Biochemist: A lysine reaches out from a helix of our target, a Lin0512 family protein from Thermodesulfobium, and a nanobody is modelled against it.

The target sequence: MKKRLLIEMGMGVDQHGQSPTKAAIKAIKNAIQNVYITGLIEIFNVKNLSEIEIVAELALPHPAEVNIEEVKKAFPIQGNIEVIVKEGGMSIRALKIEELKDISNEIIICCAAVSVFVNVN

The starting nanobody: EVQLVESGGGQVETGGSLRLSCQASGSLFSIFFIAWFRQRPGKEREFVATIIIKDDITTYGSSVKGRFTISRDNAKSTVYLQMNSLKPEDTAVYYCYAWGEEDNSWGQGTQVTVSS

Modelled complex:
Amino acid sequence: MKKRLLIEMGMGVDQHGQSPTKAAIKAIKNAIQNVYITGLIEIFNVKNLSEIEIVAELALPHPAEVNIEEVKKAFPIQGNIEVIVKEGGMSIRALKIEELKDISNEIIICCAAVSVFVNVN
Amino acid sequence: EVQLVESGGGQVETGGSLRLSCQASGSLFSIFFIAWFRQRPGKEREFVATIIIKDDITTYGSSVKGRFTISRDNAKSTVYLQMNSLKPEDTAVYYCYAWGEEDNSWGQGTQVTVSS
């Protein structure tokens, strides 16, 4: 039986390549940094990684454009990682920057919820 | 992208000491934690020690606790692993791993050999 050990929230912003994948990765890393990190490091030392499942739920603009495999690489472990993407977050265009310099800048904001589950016997 | 260079490996007698260094190519401020892992002959890679850069919080594997100490020098962008009271079972390739906002990086490893 799997029990939720923790859930942590994060937010990621990407201004450079207008990349949903980069915003998602930043959101996940922000969530992990906010977790009780000693507990996460001890979990990464668990001998049986099959007893741990991570579920990352991401809300952001352009969810179909997210590269799930690259998002999974953002985690400091390999193992049972599920990434769920859905429409949400914010997409902001800086109109004043366009008027000044011909540069189009889209800002993408991703919200993340990272849950860690452990198998309890 | 962060590059990691390990150094300080070598051969030492049982009971001896070595200090490993892991130098990052940029500032440690972009890194959340640095960890040491090792791979003993015929075994899977195992956790040795970690340091959280922001807080200096350290965690050690049970087989090395009390013998190894992880530390850092921000000015040199370097993390150290002081290994004391070495045993033959500490013989392994030691890897430095950095996990940060923009990058996850492994070093190429440095060999430590502890002779009987």

Structural biologist: Every structure and outcome here is computed, and none is measured. Numbering runs sequentially along each chain. That lysine is the target's Lys29, and it faces the nanobody's CDR3. The nanobody's Trp99 lies against the target's Lys29, Ile32 and Pro76, while CDR2 and the framework cover the target's Ile37 and Ile41. Each design alters the running best, initially this nanobody.

Biochemist: Estimate what Phe32→Arg with Thr50→Asn does to binding.

Structural biologist: It likely impairs it severely. Phe32 in CDR1 rested on the target's Gln33, and Thr50 in CDR2 on its Ile41. Both replacements are more polar and may suit those contacts poorly, but the variant cannot be placed reliably.

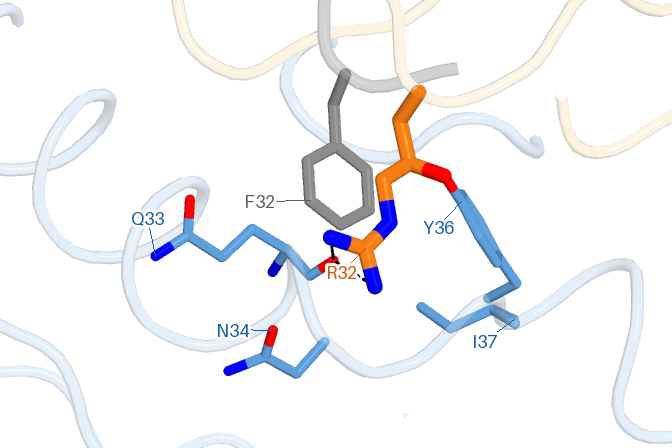
Phe32→Arg, with the old side chain gray, the new one orange, and the target's Gln33, Asn34, Tyr36 and Ile37 blue. These views use one predicted model apiece and draw its polar contacts as dashes; only those that persist from model to model count as bonds in the text.

Biochemist: If built, would Thr50→Ile with Glu101→Asp beat the running best?

Structural biologist: Most likely, yes, and both are kept. Ile50 meets the target's Ile41 as threonine did, offering a fully nonpolar partner. In CDR3, Glu101's backbone hydrogen bond to the target's Lys29 gives way to a bond from Asp101 to its Gln33, which Trp99 now touches too. Either substitution could be responsible.

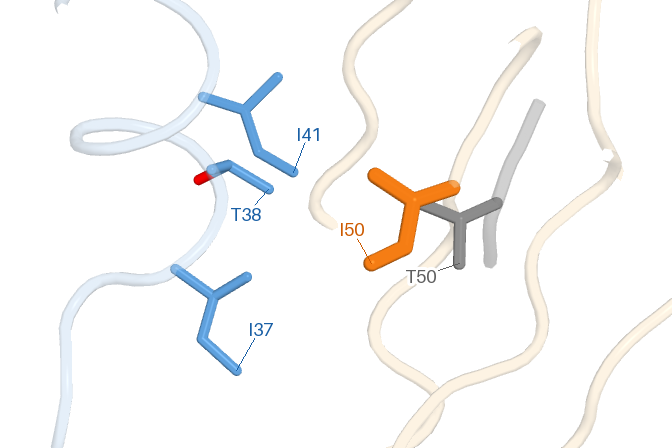
Thr50→Ile beside the target's Ile37, Thr38 and Ile41.

Biochemist: Tell me whether Phe32→Ser with Ile50→Val binds better or worse.

Structural biologist: Far worse, by prediction. Phe32 covered the target's Gln33 and Ile37, whereas serine holds no lasting contact. Val50 gives up the target's Ile41 and only grazes its Thr38. Both side chains seem too short.

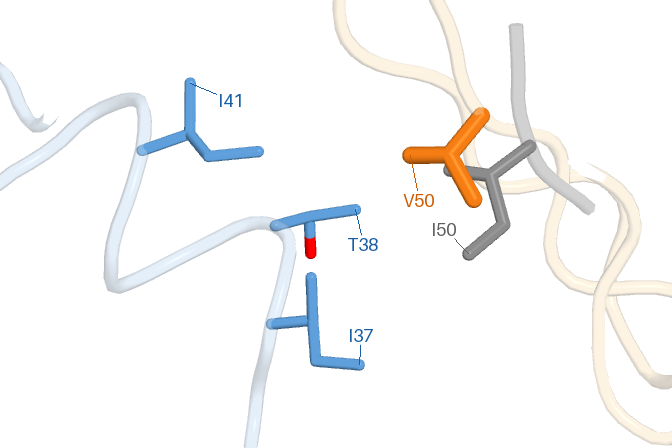
Ile50→Val beside the target's Ile37, Thr38 and Ile41.

Biochemist: Would Gly100→Arg with Asn104→Ser count as affinity maturation?

Structural biologist: No, predicted affinity erodes sharply. Gly100's backbone and Asn104 both hydrogen-bonded to the target's Lys29, and Asn104 also to its Lys73 backbone. No dependable pose emerges, though arginine beside lysines could be unwelcome, and serine has less reach.

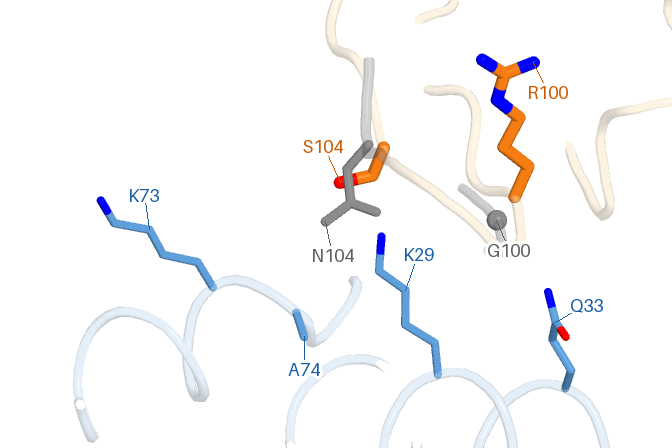
Gly100→Arg and Asn104→Ser near the target's Lys29, Gln33, Lys73 and Ala74.

Biochemist: Quickly, does Ile57→Asn with Thr59→Ser help binding?

Structural biologist: Yes, predicted binding goes up, and both carry forward. In CDR2, Asn57 sits against the target's Thr38 as isoleucine did. Ser59 keeps the target's Thr38 and Ile41 but loses threonine's contact and hydrogen bond with its Glu42. Those contacts don't explain the gain.

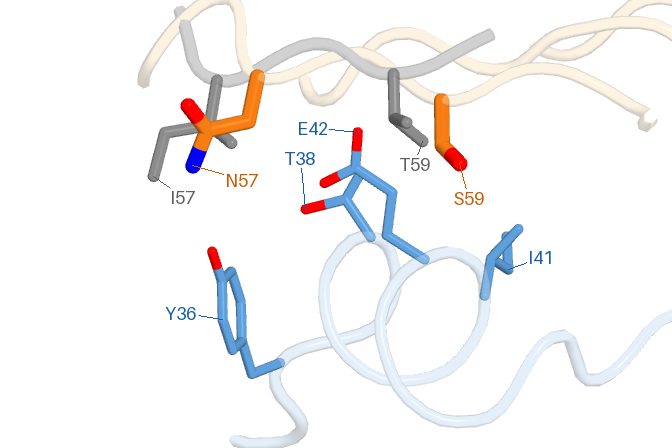
Ile57→Asn and Thr59→Ser near the target's Tyr36, Thr38, Ile41 and Glu42.

Biochemist: What is your estimate for Ile50→Thr with Glu102→Asp?

Structural biologist: It likely impairs binding. Ile50 now only skims the target's Ile37, Thr38 and Ile41. Threonine does settle on Ile41, but the nanobody's Ser59 loses that contact. Position 102 brushes the target's Lys29 either way. Both comparisons of isoleucine with threonine favor isoleucine, although neither isolates it.

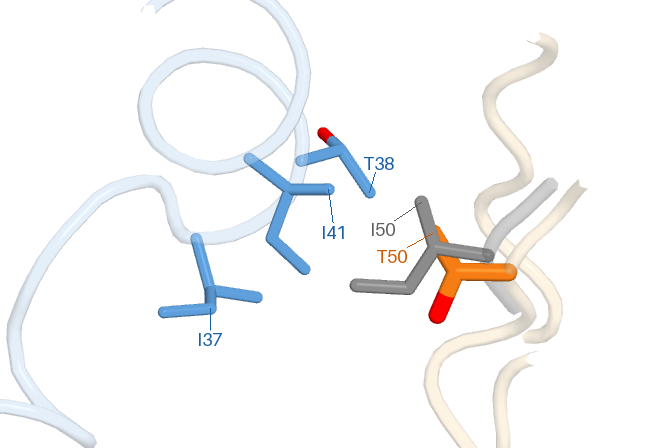
Ile50→Thr beside the target's Ile37, Thr38 and Ile41.

Biochemist: Would a design with Gly100→His and Asn104→Ser outdo the running best?

Structural biologist: Probably not; it would fall far short. His100 keeps the backbone bond to the target's Lys29, but Ser104 loses asparagine's bonds to that lysine and the target's Lys73 backbone. Asp101 also releases the target's Gln33. Ser104 is common to both poor designs at these positions, making it a suspect, though glycine's flexibility may matter too.

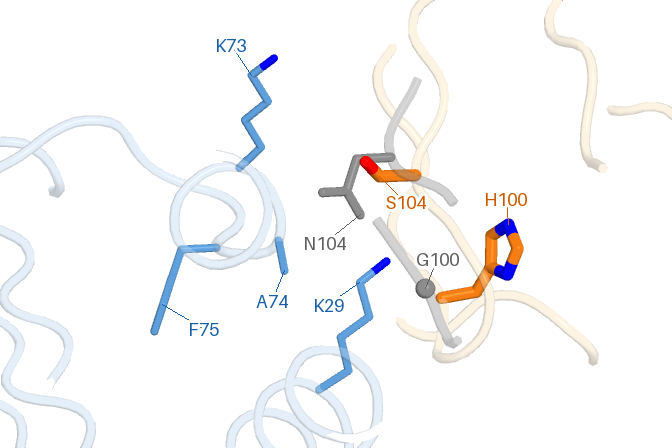
Gly100→His and Asn104→Ser near the target's Lys29, Lys73, Ala74 and Phe75.

Biochemist: Does Phe32→Lys with Asn57→Gly leave binding better or worse?

Structural biologist: Much worse, in the model. Lys32 only glances off the target's Gln33 and Asn34, where phenylalanine lay against Gln33. Gly57 has no side chain to replace asparagine's contact with the target's Thr38. Both losses may contribute.

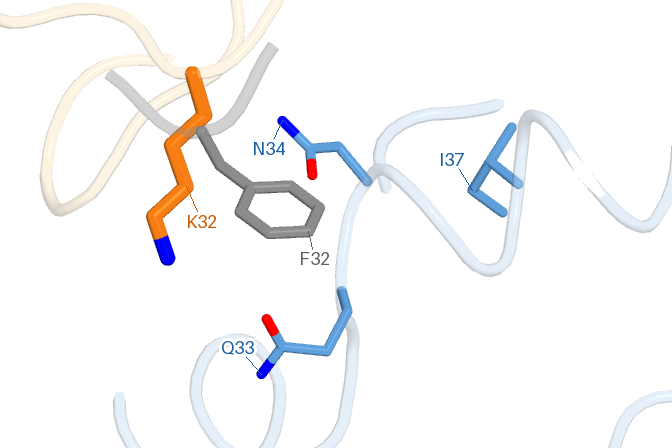
Phe32→Lys beside the target's Gln33, Asn34 and Ile37.

Biochemist: Is Phe33→Trp with Asp103→Glu an affinity-maturing change?

Structural biologist: No, computed affinity erodes. In CDR1, Trp33 covers the target's Ile37 and Pro76 as phenylalanine did, while Glu103 loses aspartate's faint touch on its Lys29. Framework Phe47 gains a backbone hydrogen bond with the target's Lys47, but Asp101 loses its bond to the target's Gln33. The larger ring may unsettle the fit.

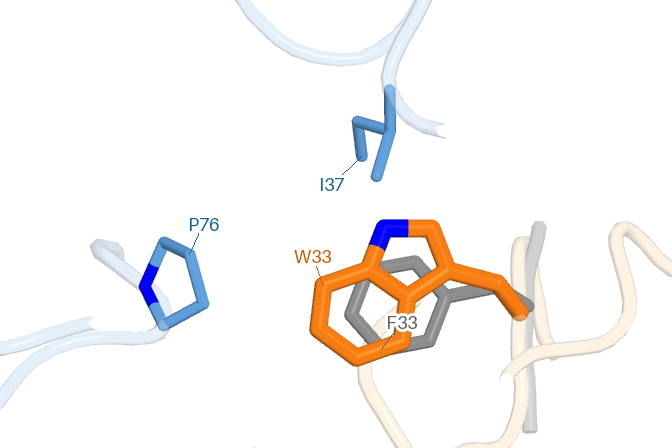
Phe33→Trp beside the target's Ile37 and Pro76.

Biochemist: Does Ser59→Asp with Gly100→Arg make it bind better?

Structural biologist: No, it is predicted to bind far worse. Asp59 keeps the target's Ile41 but leaves its Thr38, and Arg100 retains the backbone bond to its Lys29. The nanobody shifts: its Phe33 trades the target's Ile37 for Leu40 and Phe44, and its Ile52 and Asn57 come off the target's Thr38. An acid near the target's Glu42 could be repelled, as could arginine near its lysines.

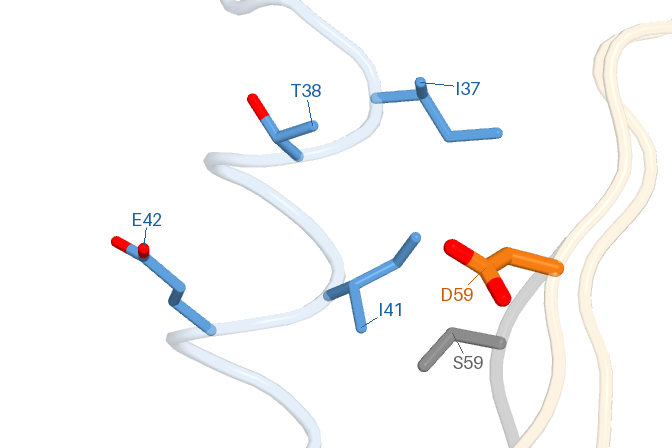
Ser59→Asp beside the target's Ile37, Thr38, Ile41 and Glu42.

Biochemist: Estimate the effect of Phe32→Val with Thr58→Ile.

Structural biologist: Binding likely suffers badly. Valine still meets the target's Gln33, and Ile58 in CDR2 stays marginal, brushing its Glu42 as well as Thr38. The contacts hardly explain such a drop, though valine lacks phenylalanine's broad face.

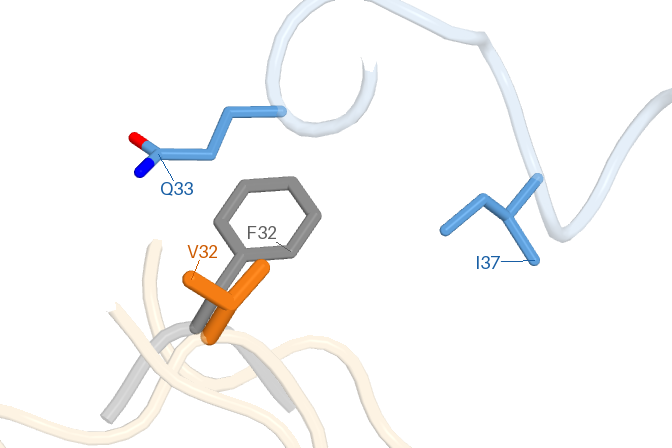
Phe32→Val beside the target's Gln33 and Ile37.

Biochemist: Suppose Phe32→Leu with Ser59→Leu were built. Would it beat the running best?

Structural biologist: Probably not, and by a wide margin. Phe32 lay on the target's Gln33, and Ser59 on its Thr38 and Ile41. The variant has no trustworthy pose, so losing the ring and crowding position 59 are only possible causes.

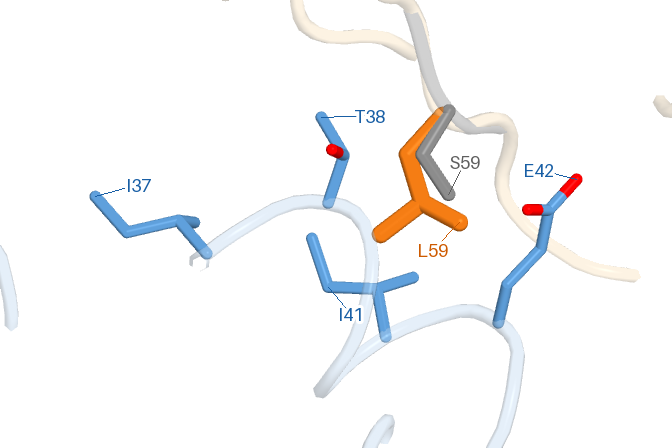
Ser59→Leu laid onto the earlier design's pose, beside the target's Ile37, Thr38, Ile41 and Glu42.

Biochemist: Better or worse with Phe33→Ile and Thr58→Pro?

Structural biologist: Far worse is the prediction. Ile33 scarcely reaches the target's Ile37 and Pro76, which the ring covered. Pro58 remains peripheral, near the target's Thr38 and Glu42, but may strain CDR2. A new hydrogen bond from Asn57 to the target's Thr38 does not compensate.

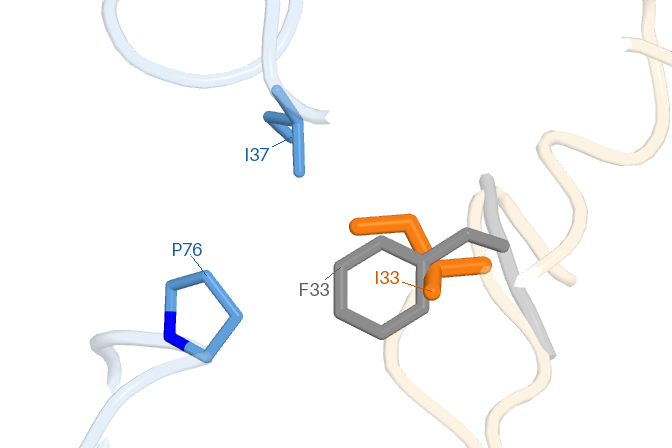
Phe33→Ile beside the target's Ile37 and Pro76.

Biochemist: Would Phe32→Leu with Asp101→Tyr mature affinity?

Structural biologist: No, expected affinity falls steeply. Leucine keeps contact with the target's Gln33, but Tyr101 loses aspartate's hydrogen bond there, only skimming that residue and the target's Lys29. Asn57 also leaves the target's Thr38. Hydrophobicity alone may not suffice at 32, although the lost bond could account for the drop.

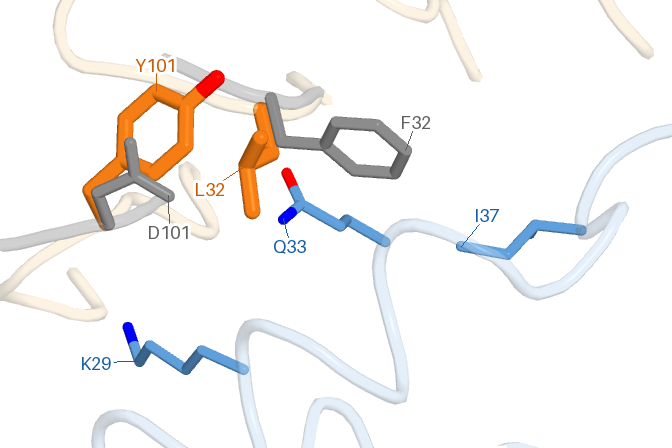
Phe32→Leu and Asp101→Tyr near the target's Lys29, Gln33 and Ile37.

Biochemist: In brief, does Thr58→Tyr with Asp103→Ala improve binding?

Structural biologist: Yes, modelled binding rises, and both join the running best. Like their predecessors, Tyr58 only grazes the target's Thr38 and Ala103 its Lys29, while Asn57 loses its contact with the target's Thr38. Nothing in these contacts accounts for the improvement.

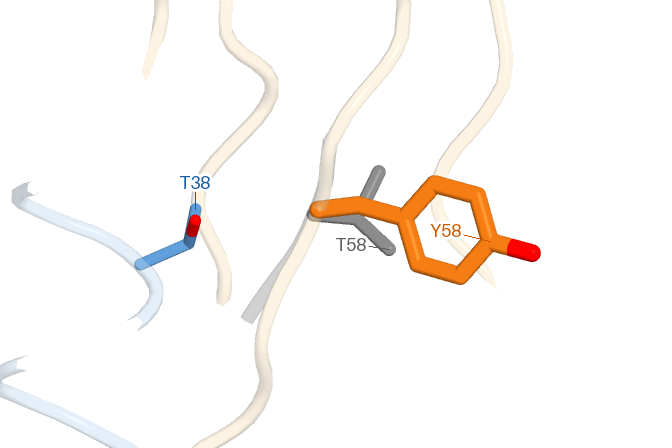
Thr58→Tyr beside the target's Thr38.

Biochemist: And your estimate for Phe33→Leu with Ala103→Tyr?

Structural biologist: It likely impairs binding. Leu33 has little hold on the target's Ile37 and Pro76. Position 103 gains a backbone hydrogen bond to the target's Lys29, Phe47 reaches the target's Leu49, and Asn57 returns to its Thr38. Losing the ring plausibly outweighs those gains.

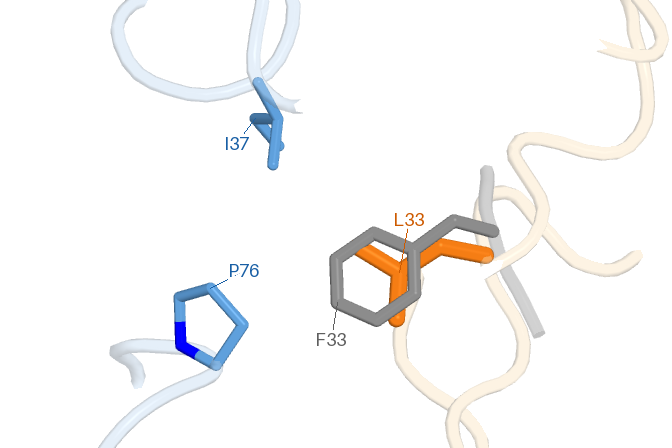
Phe33→Leu beside the target's Ile37 and Pro76.

Biochemist: Would Ser59→Tyr with Asp101→His, once built, beat the running best?

Structural biologist: Probably not; it would trail far behind. Ser59 now hydrogen-bonds to the target's Glu42 and touches its Thr38 and Ile41; tyrosine retains only Thr38. His101 keeps the backbone bond to the target's Lys29 but loses the bond to its Gln33, and Ile52 comes off the target's Thr38. Both rings may be too bulky.

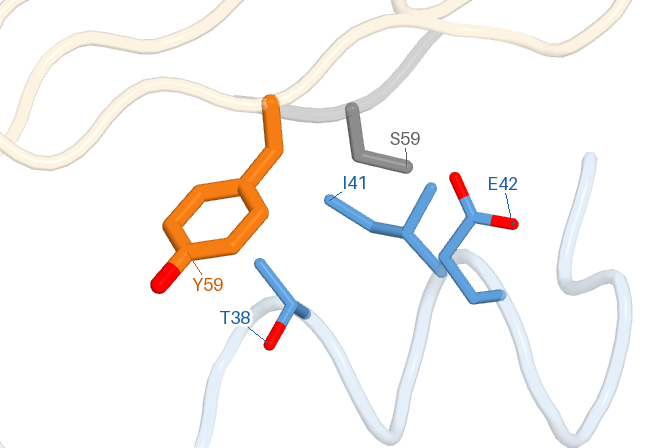
Ser59→Tyr beside the target's Thr38, Ile41 and Glu42.

Biochemist: Which design is best overall?

Structural biologist: The one carrying Thr50→Ile, Ile57→Asn, Thr58→Tyr, Thr59→Ser, Glu101→Asp and Asp103→Ala. It is predicted to bind far better than the start, with a confidently modelled interface.

Its sequence: EVQLVESGGGQVETGGSLRLSCQASGSLFSIFFIAWFRQRPGKEREFVAIIIIKDDNYSYGSSVKGRFTISRDNAKSTVYLQMNSLKPEDTAVYYCYAWGDEANSWGQGTQVTVSS

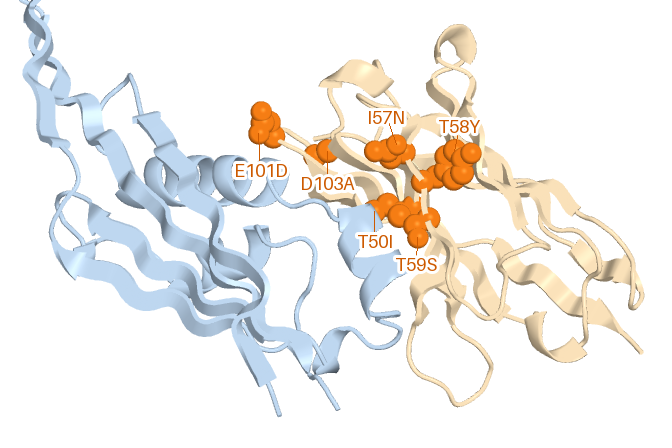
The whole final complex, with the target pale blue, the nanobody pale orange, and side chains that differ from the start as orange spheres.

Biochemist: What does this target want from a binder?

Structural biologist: The predictions favor aromatic cover: Phe32 on the target's Gln33, Phe33 on its Ile37 and Pro76, and Tyr97 and Trp99 around that proline. Trp99, never varied, also spans the target's Lys29, Ile32 and Gln33 and bonds to its Ala74 backbone. Beside it, they favor compact hydrogen-bonding residues: Gly100 and Asp101 at the target's Lys29 and Gln33, and Asn104 at its Lys73 backbone.

Along the target's Thr38, Ile41 and Glu42, they favor a small, neutral Ser59, flanked by the nanobody's Ile52, Phe47 and Lys65, which forms a salt bridge with that glutamate. Framework Phe37 covers the target's Leu49. Ile50, Asn57, Tyr58 and Ala103 accompany gains without firm final contacts.

Since substitutions came in pairs, individual blame is uncertain, but the predictions argue against replacing Phe32 or Phe33, smaller or polar residues at 50, bulk or an acid at 59, large side chains at 100 or 101, and serine at 104.